Nanobody variants against a HIT domain-containing protein

The target is a HIT domain-containing protein: MSPSDPQCLFCKIVEGKIPSRKVYEDEEILAFHDIHPWAPVHFLMIPKAHIPSMAQVEPQHAALLGRLMTLAPRLALQEGCNPYPAGGFRMVVNTGAEGGQEVPHLHVHVMGGPRPWLKG

The starting binder is a nanobody of 120 residues: QWQLVESGGGLVQAGGSLRLSCTASGFTVREQLMAWYRQTAGNEREWVAFIVGDPPPEYAKSVKGRFTISRDNAKNTVYLQMNSLKPEDTAVYYCATFDLYDSRSGKLHWGQGTPVTVSS

Co-folded model of the target and the binder:
């Protein structure tokens, strides 16, 4: 049984109480589209277990985070990012208030496709 | 301040149709995730359909192909068209939203609910 917080938005999404546009799901990881996308491809990857932030990651989380990191490139391509090296994607983990974290549940932003910030 | 008012529930025979309405005040339906939930006796509320932004709406497997959610932005109203109704669709139907601009809250705003009874 994975830890859960009934006050956490992302725990509610994991439990199916709040709907999401899913990208991927297994026993430990959920990925779903960000509802305020910054780029044409923008989804979040989260552990289903409630880990509040990167600051609370412990050695026993290494296998889970490794799986998340190796899944991310496959999901980026699935969702429409172009392949390396001409294409690509960005992964961002915001940690704590000064890092810009808004939901206290560890989440990785995966962003790609033509970037809206790219101009000449 | 934010209010949701459902209407359109009632008694209908199996195979019939109903259209539920949800009129919002205090916010704009186009800017929020809008969902229909239902609650059967002794169970928690569960979502059946949602719409957010421009992507197509999404549906729970149990209602896909029979129910249609739509939005009339001019009337600030969302609808649930329920076709091919089954006795298993008997429930209290709730319109719900949460504030997209407060990602930490996870708090849903609910209407009063509108009962739907499908007789065999």
């Amino acid at each position: 049984m994975s830890p859960s917080d009934p006050q956490c938005l992302f725990c509610k999404i994991v439990e199916g109480k709040i709907p999401s546009r899913k990208v991927y799901e297994d026993e430990e990881i959920l990925a779903f589209h960000d509802i305020h996308p910054w780029a044409p491809v923008h989804f979040l990857m989260i552990p289903k277990a409630h880990i509040p932030s990167m600051a609370q990651v412990e050695p026993q989380h290494a296998a889970l985070l490794g799986r998340l990191m190796t899944l991310a490139p496959r999901l980026a391509l699935q969702e429409g990012c172009n392949p390396y090296p001409a294409g690509g994607f960005r992964m961002v983990v915001n940690t704590g208030a000064e890092g810009g974290q808004e939901v206290p549940h560890l989440h990785v932003h995966v962003m790609g496709g033509p970037r809206p910030w790219l101009k000449g | 301040q934010w209010q949701l008012v459902e209407s359109g529930g009632g008694l209908v025979q199996a195979g019939g149709s109903l259209r539920l309405s949800c009129t919002a005040s205090g916010f704009t339906v186009r800017e929020q995730l809008m969902a229909w939930y239902r609650q059967t006796a002794g169970n928690e509320r569960e979502w059946v359909a949602f719409i957010v932004g421009d992507p197509p709406p999404e549906y729970a497997k149990s209602v896909k192909g029979r129910f249609t959610i739509s939005r009339d932005n001019a009337k600030n109203t969302v609808y649930l068209q329920m076709n091919s109704l089954k006795p298993e669709d008997t429930a209290v139907y709730y319109c719900a939203t949460f504030d997209l601009y407060d990602s930490r809250s996870g708090k849903l705003h609910w209407g009063q609910g509108t009962p739907v009874t499908v007789s065999s």

The site consists mostly of target loops: the stretch from Gly16 to Arg21, the pair Ile35 and His36, and Gln7, Glu102 and Val103. The target's Leu9 and Lys12 are helical. The nanobody meets this surface with its binding loops (CDRs) and part of its framework. Its residues are numbered sequentially, not by an antibody scheme.

All structures and changes in binding described here are computed, and none has been measured. Each variant is made from the best design so far, the incumbent, and compared with it.

1. Threonine in place of Phe50, with valine in place of Pro55, makes the nanobody far less likely to bind, by the model. In the incumbent's CDR2, Phe50 lies across the target's Pro19, Ser20 and Arg21, and Pro55 rests against Arg21. The variant has no reliable placement. Losing the broad ring is a plausible cause, though the two mutations are not separated.

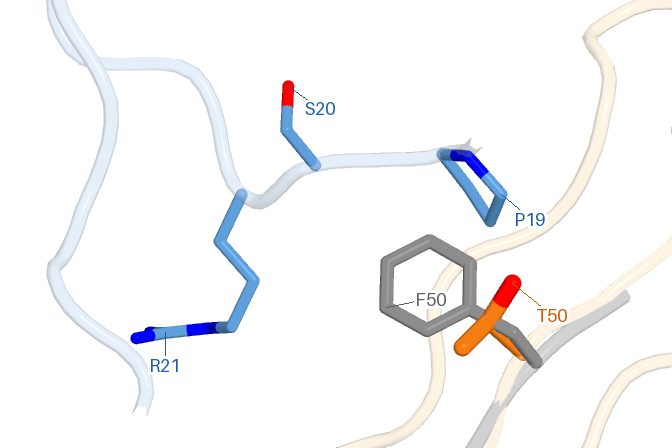
Threonine (orange) in place of Phe50 (gray), overlaid on the incumbent's pose, with the target's Pro19, Ser20 and Arg21 in blue. The close-ups each come from a single predicted structure, whose polar contacts are dashed; the discussion ignores those that don't recur across predictions.

2. With glutamate in place of Gly106, the modelled interaction gets much weaker. This CDR3 glycine hydrogen-bonds through its backbone to the target's Lys12, and the variant finds no convincing fit. An acid might seem a good partner for lysine, but the position probably lacks room for a side chain or needs glycine's backbone freedom.

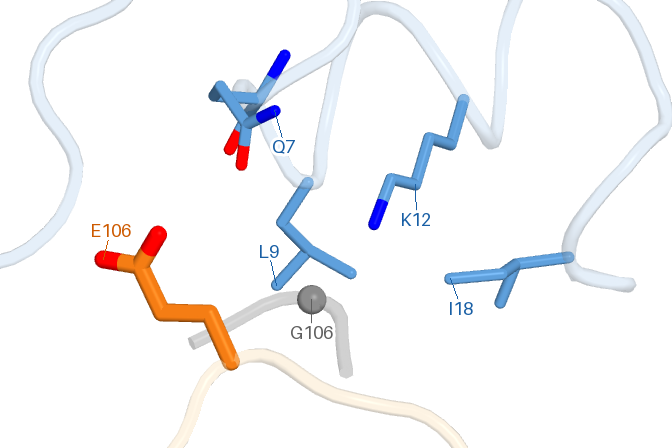
Glutamate in place of Gly106, overlaid on the incumbent's pose, near the target's Gln7, Leu9, Lys12 and Ile18.

3. Histidine in place of Tyr101 and arginine in place of Ser105 leave the modelled interaction about the same. CDR3 gives up Tyr101's contact with the target's His36 and Gly106's hydrogen bond to Lys12. Meanwhile, Arg105 reaches the target's Pro104, where serine only grazes Gln7 and Lys12. The gain may offset the losses, and the incumbent stays.

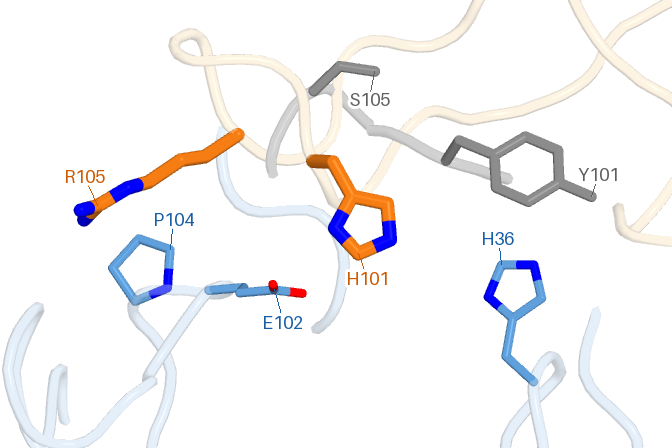
Arginine in place of Ser105 and histidine in place of Tyr101, with the target's His36, Glu102 and Pro104.

4. A variant with tryptophan in place of Glu58, serine in place of Tyr101 and tyrosine in place of Ser103 is far inferior by the score. It removes CDR2's salt bridge to the target's Arg21 and the ring that meets His36, while adding bulk near Leu9 and Val103. Its position on the target is uncertain, and any of the three mutations could contribute.

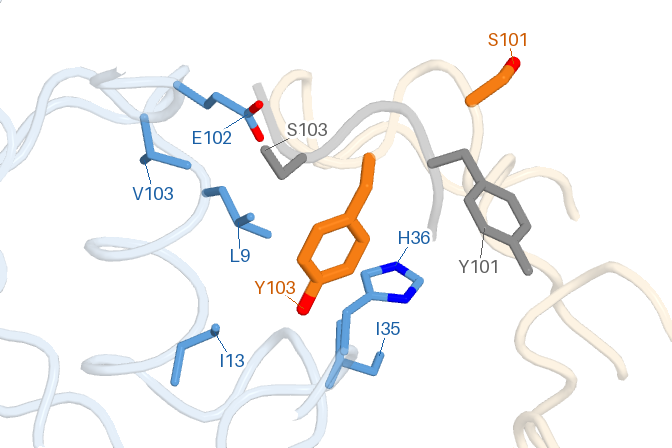
Tyrosine in place of Ser103 and serine in place of Tyr101, near the target's Leu9, Ile35, His36 and Val103.

5. Given aspartate in place of Glu58 and tryptophan in place of Tyr101, the nanobody is much less likely to bind, by the model. Both mutations look conservative, yet no dependable complex emerges. Aspartate may be too short to pair well with the target's Arg21, or tryptophan too large beside His36.

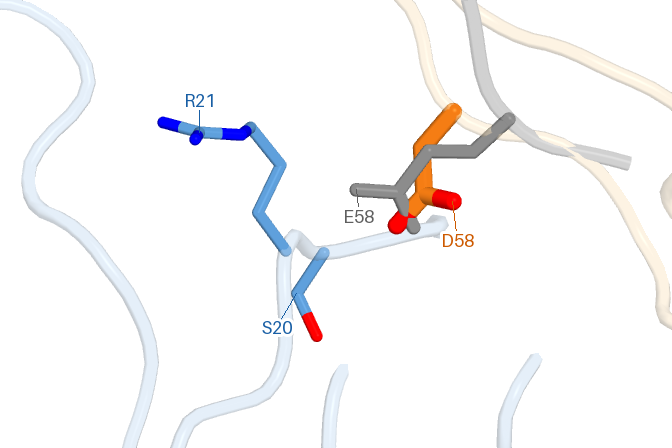
Aspartate in place of Glu58, with the target's Ser20 and Arg21.

6. Glutamine in place of Glu58, on its own, makes the modelled interaction much weaker. Glutamine has nearly the shape of glutamate but no charge, and the model cannot settle on an arrangement for it. This suggests that the salt bridge with the target's Arg21 matters beyond simple contact.

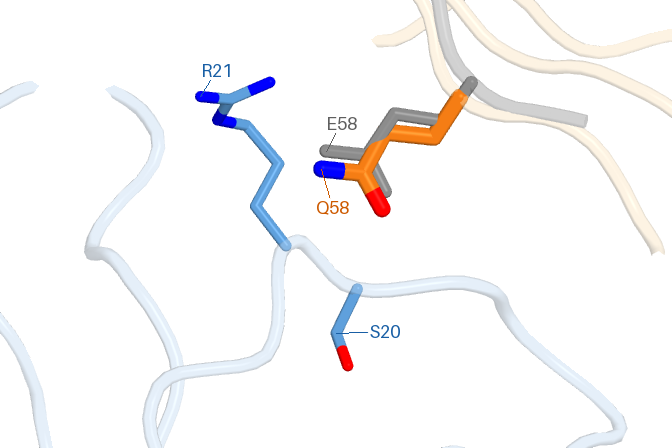
Glutamine in place of Glu58, beside the target's Ser20 and Arg21.

7. With isoleucine in place of Leu100 and glutamate in place of Lys107, the modelled interaction gets much stronger. In CDR3, Leu100 rests on the target's Ile35, whereas Ile100 meets both Ile35 and His36 and adds a backbone hydrogen bond to His36. Residue 107 only brushes the target's Lys12 before and after, although reversing its charge may ease repulsion. Either mutation could account for the gain, and both pass into the new incumbent.

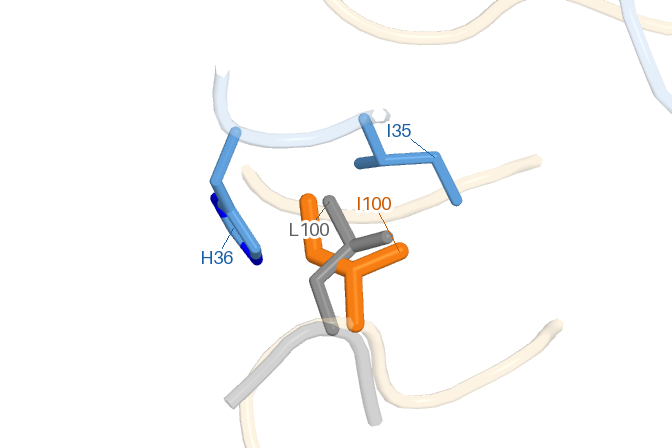
Isoleucine in place of Leu100, with the target's Ile35 and His36.

8. Alanine in place of Val52 plus valine in place of Ile100 is far inferior by the score. Both mutations trim hydrophobic side chains near the target's Ile35, which Ile100 contacts and CDR2's Val52 skims. No trustworthy pose results, perhaps because the smaller pair leaves this patch underfilled.

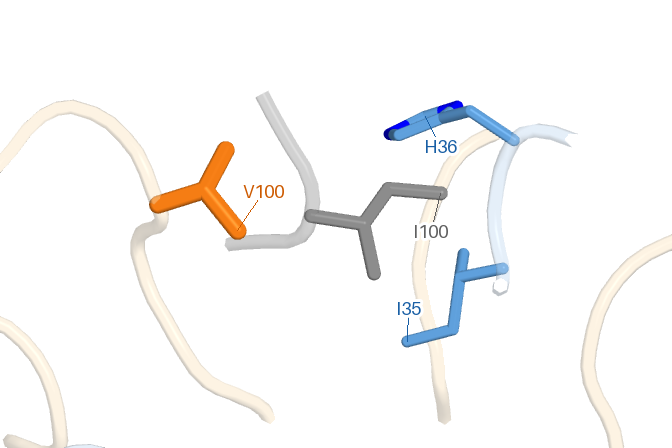
Valine in place of Ile100, overlaid on the incumbent's pose, with the target's Ile35 and His36.

9. Asparagine in place of Ile100 and serine in place of Tyr101 make binding far less likely, by the model. The incumbent covers the target's Ile35 and His36 with a branched hydrocarbon and an aromatic ring. The polar replacements probably cannot supply that cover, and the variant's placement is unresolved.

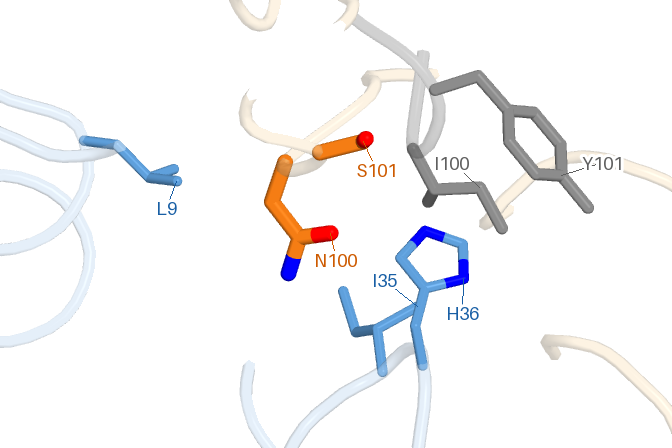
Asparagine in place of Ile100 and serine in place of Tyr101, overlaid on the incumbent's pose, with the target's Leu9, Ile35 and His36.

10. Combining tryptophan in place of Phe50, lysine in place of Glu58 and leucine in place of Arg104 greatly weakens the modelled interaction. The variant has no clear docking position. Lysine would face the target's Arg21 with a like charge, and tryptophan may crowd Pro19. The binder's Arg104 makes only glancing contacts in the incumbent, so its loss is a less obvious suspect.

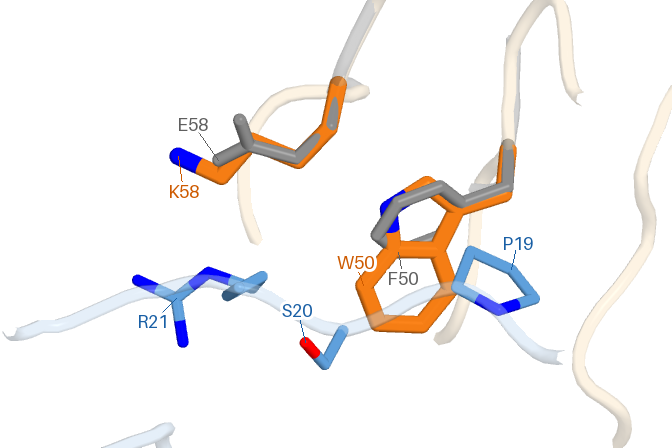
Tryptophan in place of Phe50 and lysine in place of Glu58, overlaid on the incumbent's pose, with the target's Pro19, Ser20 and Arg21.

11. Isoleucine in place of Ser103 makes the nanobody more likely to bind, by the model. The CDR3 serine hardly reaches the target's Leu9, while isoleucine settles against the target's Val103. That hydrophobic contact apparently outweighs a lost backbone hydrogen bond from the binder's Ser105 to Lys12. This variant becomes the incumbent.

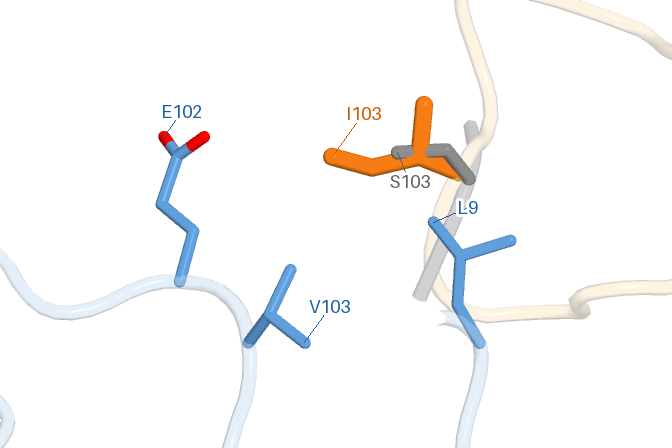
Isoleucine in place of Ser103, with the target's Leu9, Glu102 and Val103.

12. Serine in place of Leu33, serine in place of Phe50 and methionine in place of Gly106 give a variant that is far inferior by the score. Leu33, in CDR1, and Phe50 both lean on the target's Pro19, and serines offer it little surface. Methionine may also disturb the backbone beside the target's Lys12. With no credible complex, these effects cannot be told apart.

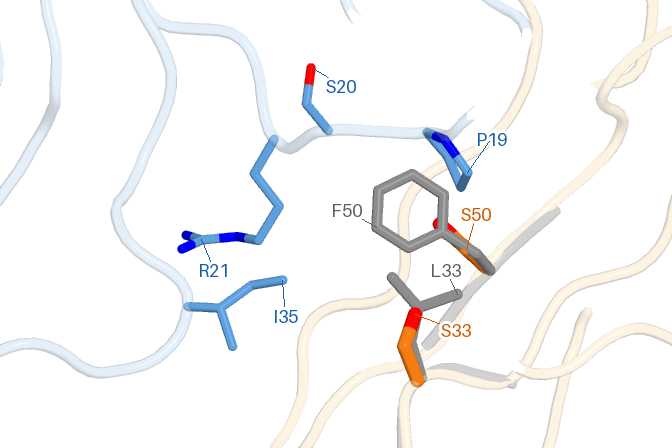
Serines in place of Phe50 and Leu33, overlaid on the incumbent's pose, with the target's Pro19, Ser20, Arg21 and Ile35.

13. With valine in place of Phe50 as the only mutation, the modelled interaction gets much weaker. The nanobody no longer docks reliably. Valine is hydrophobic but probably too short to span the target's Pro19, Ser20 and Arg21 as the ring does.

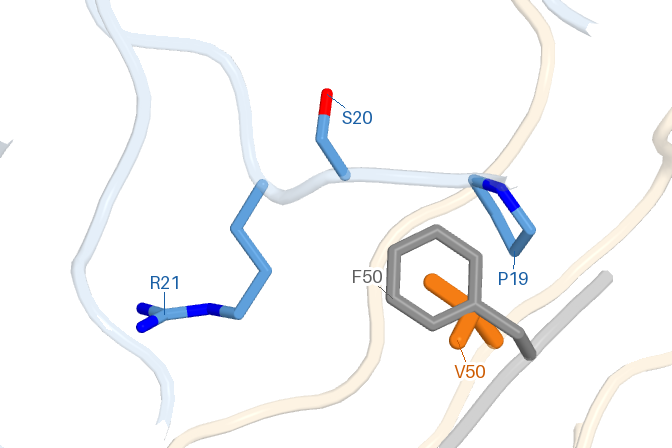
Valine in place of Phe50, with the target's Pro19, Ser20 and Arg21.

14. Serine in place of Ile100 leaves the nanobody far less likely to bind, by the model. Serine still touches the target's His36 and hydrogen-bonds to it, but the contact with Ile35 is gone. A polar bond seems a poor substitute for covering that hydrophobic side chain.

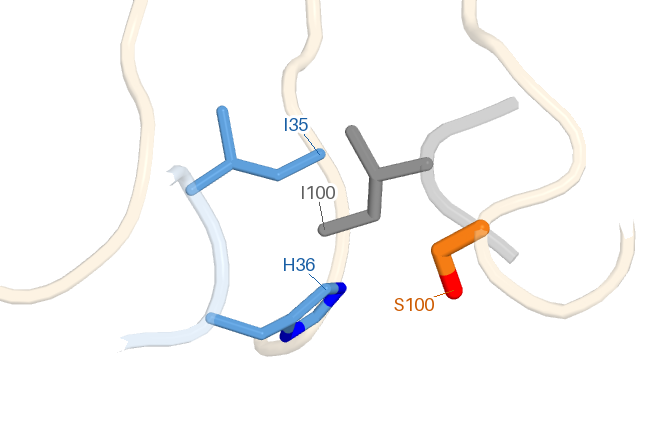
Serine in place of Ile100, with the target's Ile35 and His36.

15. Isoleucine in place of Phe50, paired with glutamine in place of Gly106, is far inferior by the score. The variant loses the ring over the target's Pro19 and adds a side chain where the backbone meets Lys12, leaving its pose in doubt. Single mutations at these positions suggest that either change could be enough.

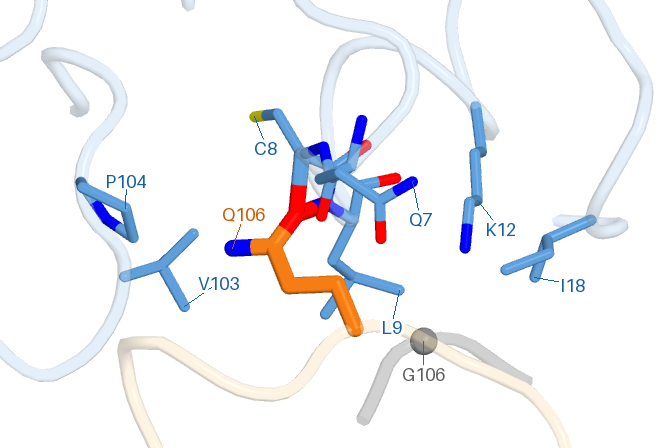
Glutamine in place of Gly106, near the target's Gln7, Leu9, Lys12 and Ile18.

16. With leucine in place of Phe50 and tyrosine in place of Pro55, the modelled interaction gets weaker. Leucine only skims the target's Pro19, Ser20 and Arg21, and the framework's Trp47 loses Pro19, while Tyr55 keeps a contact with Arg21. Elsewhere, the binder's Tyr37 gains a hydrogen bond to the target's Gly16 backbone, Ile103 reaches Leu9, and Leu108 reaches Pro19. These gains may explain why the loss is milder than in other Phe50 variants.

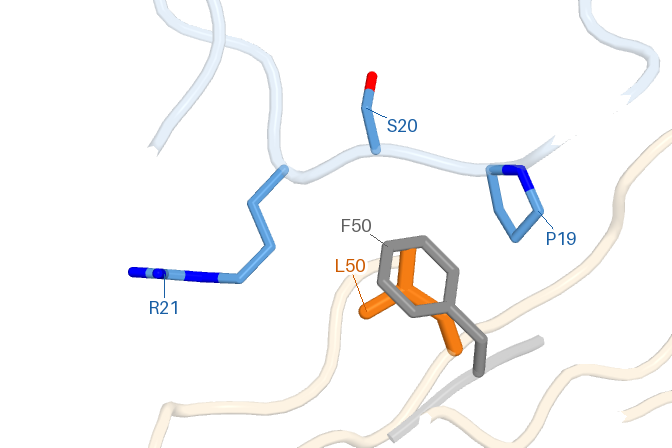
Leucine in place of Phe50, with the target's Pro19, Ser20 and Arg21.

17. A variant with asparagine in place of Asp99, leucine in place of Ile103 and lysine in place of Arg104 is superior by the score. Leu103 keeps the contact with the target's Val103 and adds Leu9. Residue 99 has no consistent target contact in either form, and residue 104 stays at the fringe near Glu102. Leucine's fit is the most visible explanation, though it is not isolated. All three CDR3 mutations join the incumbent.

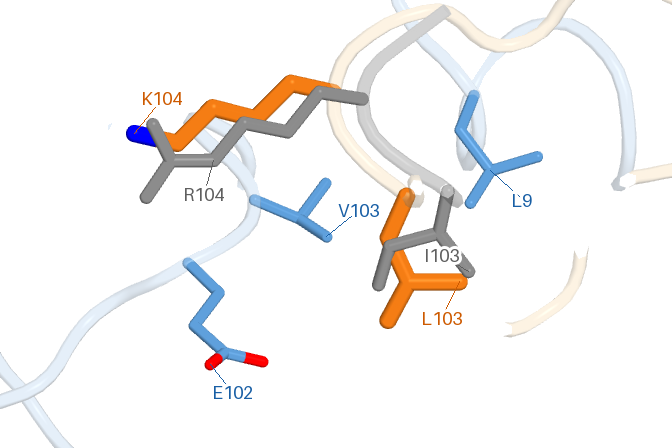
Leucine in place of Ile103 and lysine in place of Arg104, with the target's Leu9, Glu102 and Val103.

18. Glutamine in place of Phe50, isoleucine in place of Leu103 and methionine in place of Leu108 make binding much less likely, by the model. The replaced residues meet the target's Pro19 to Arg21, Leu9 and Val103, and Ile18, respectively, and the variant cannot be placed with confidence. Since Ile103 is tolerated in an earlier incumbent, the missing ring is a likelier cause, though Met108 may contribute.

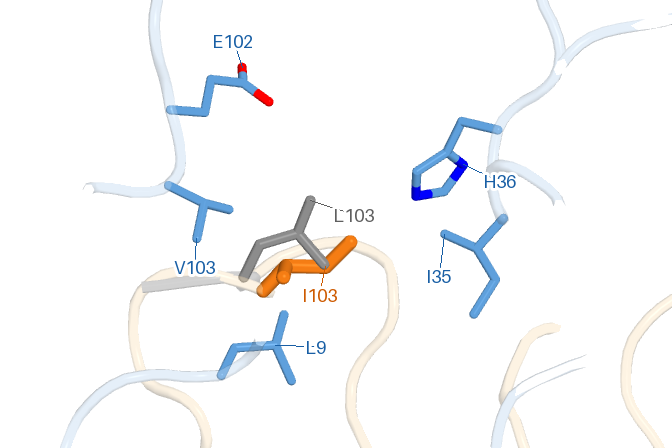
Isoleucine in place of Leu103, overlaid on the incumbent's pose, near the target's Leu9, Glu102 and Val103.

The best design overall is variant 17: QWQLVESGGGLVQAGGSLRLSCTASGFTVREQLMAWYRQTAGNEREWVAFIVGDPPPEYAKSVKGRFTISRDNAKNTVYLQMNSLKPEDTAVYYCATFNIYDLKSGELHWGQGTPVTVSS

It differs from the start by Asn99, Ile100, Leu103, Lys104 and Glu107. By the model it is far more likely to bind, and its interface is confidently predicted.

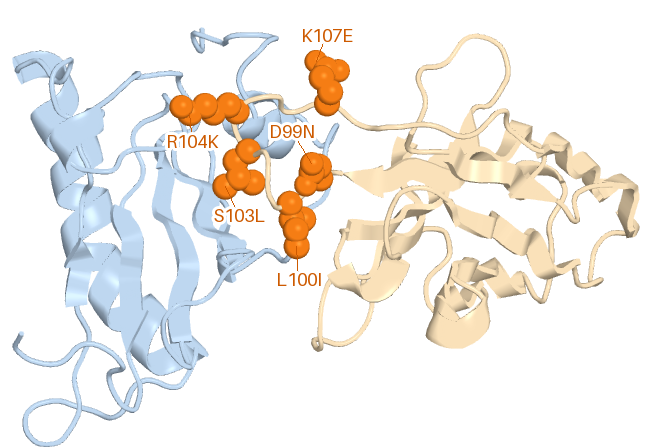
The final complex, with the target in pale blue, the binder in pale orange and the side chains that differ from the start as orange spheres.

Around the target's Pro19 to Arg21, the predictions favor phenylalanine at binder position 50 and glutamate at 58 for the salt bridge. The binder's Leu33, Trp47 and Pro55 add packing there, and Tyr37 bonds to the backbone of the target's Lys17.

In CDR3, they favor well-fitted hydrophobic side chains: isoleucine at 100 against the target's Ile35 and His36, with Tyr101 alongside, and leucine at 103 against Leu9 and Val103. The binder's Phe98 and Leu108 cover Ile18. The target's Lys12 is met by the backbone of Gly106 and, in the final design, a salt bridge from Glu107.

The changes to avoid, by the same predictions, are a smaller or polar residue at 50, loss of the negative charge at 58, a small or polar residue at 100, and a long side chain in place of Gly106.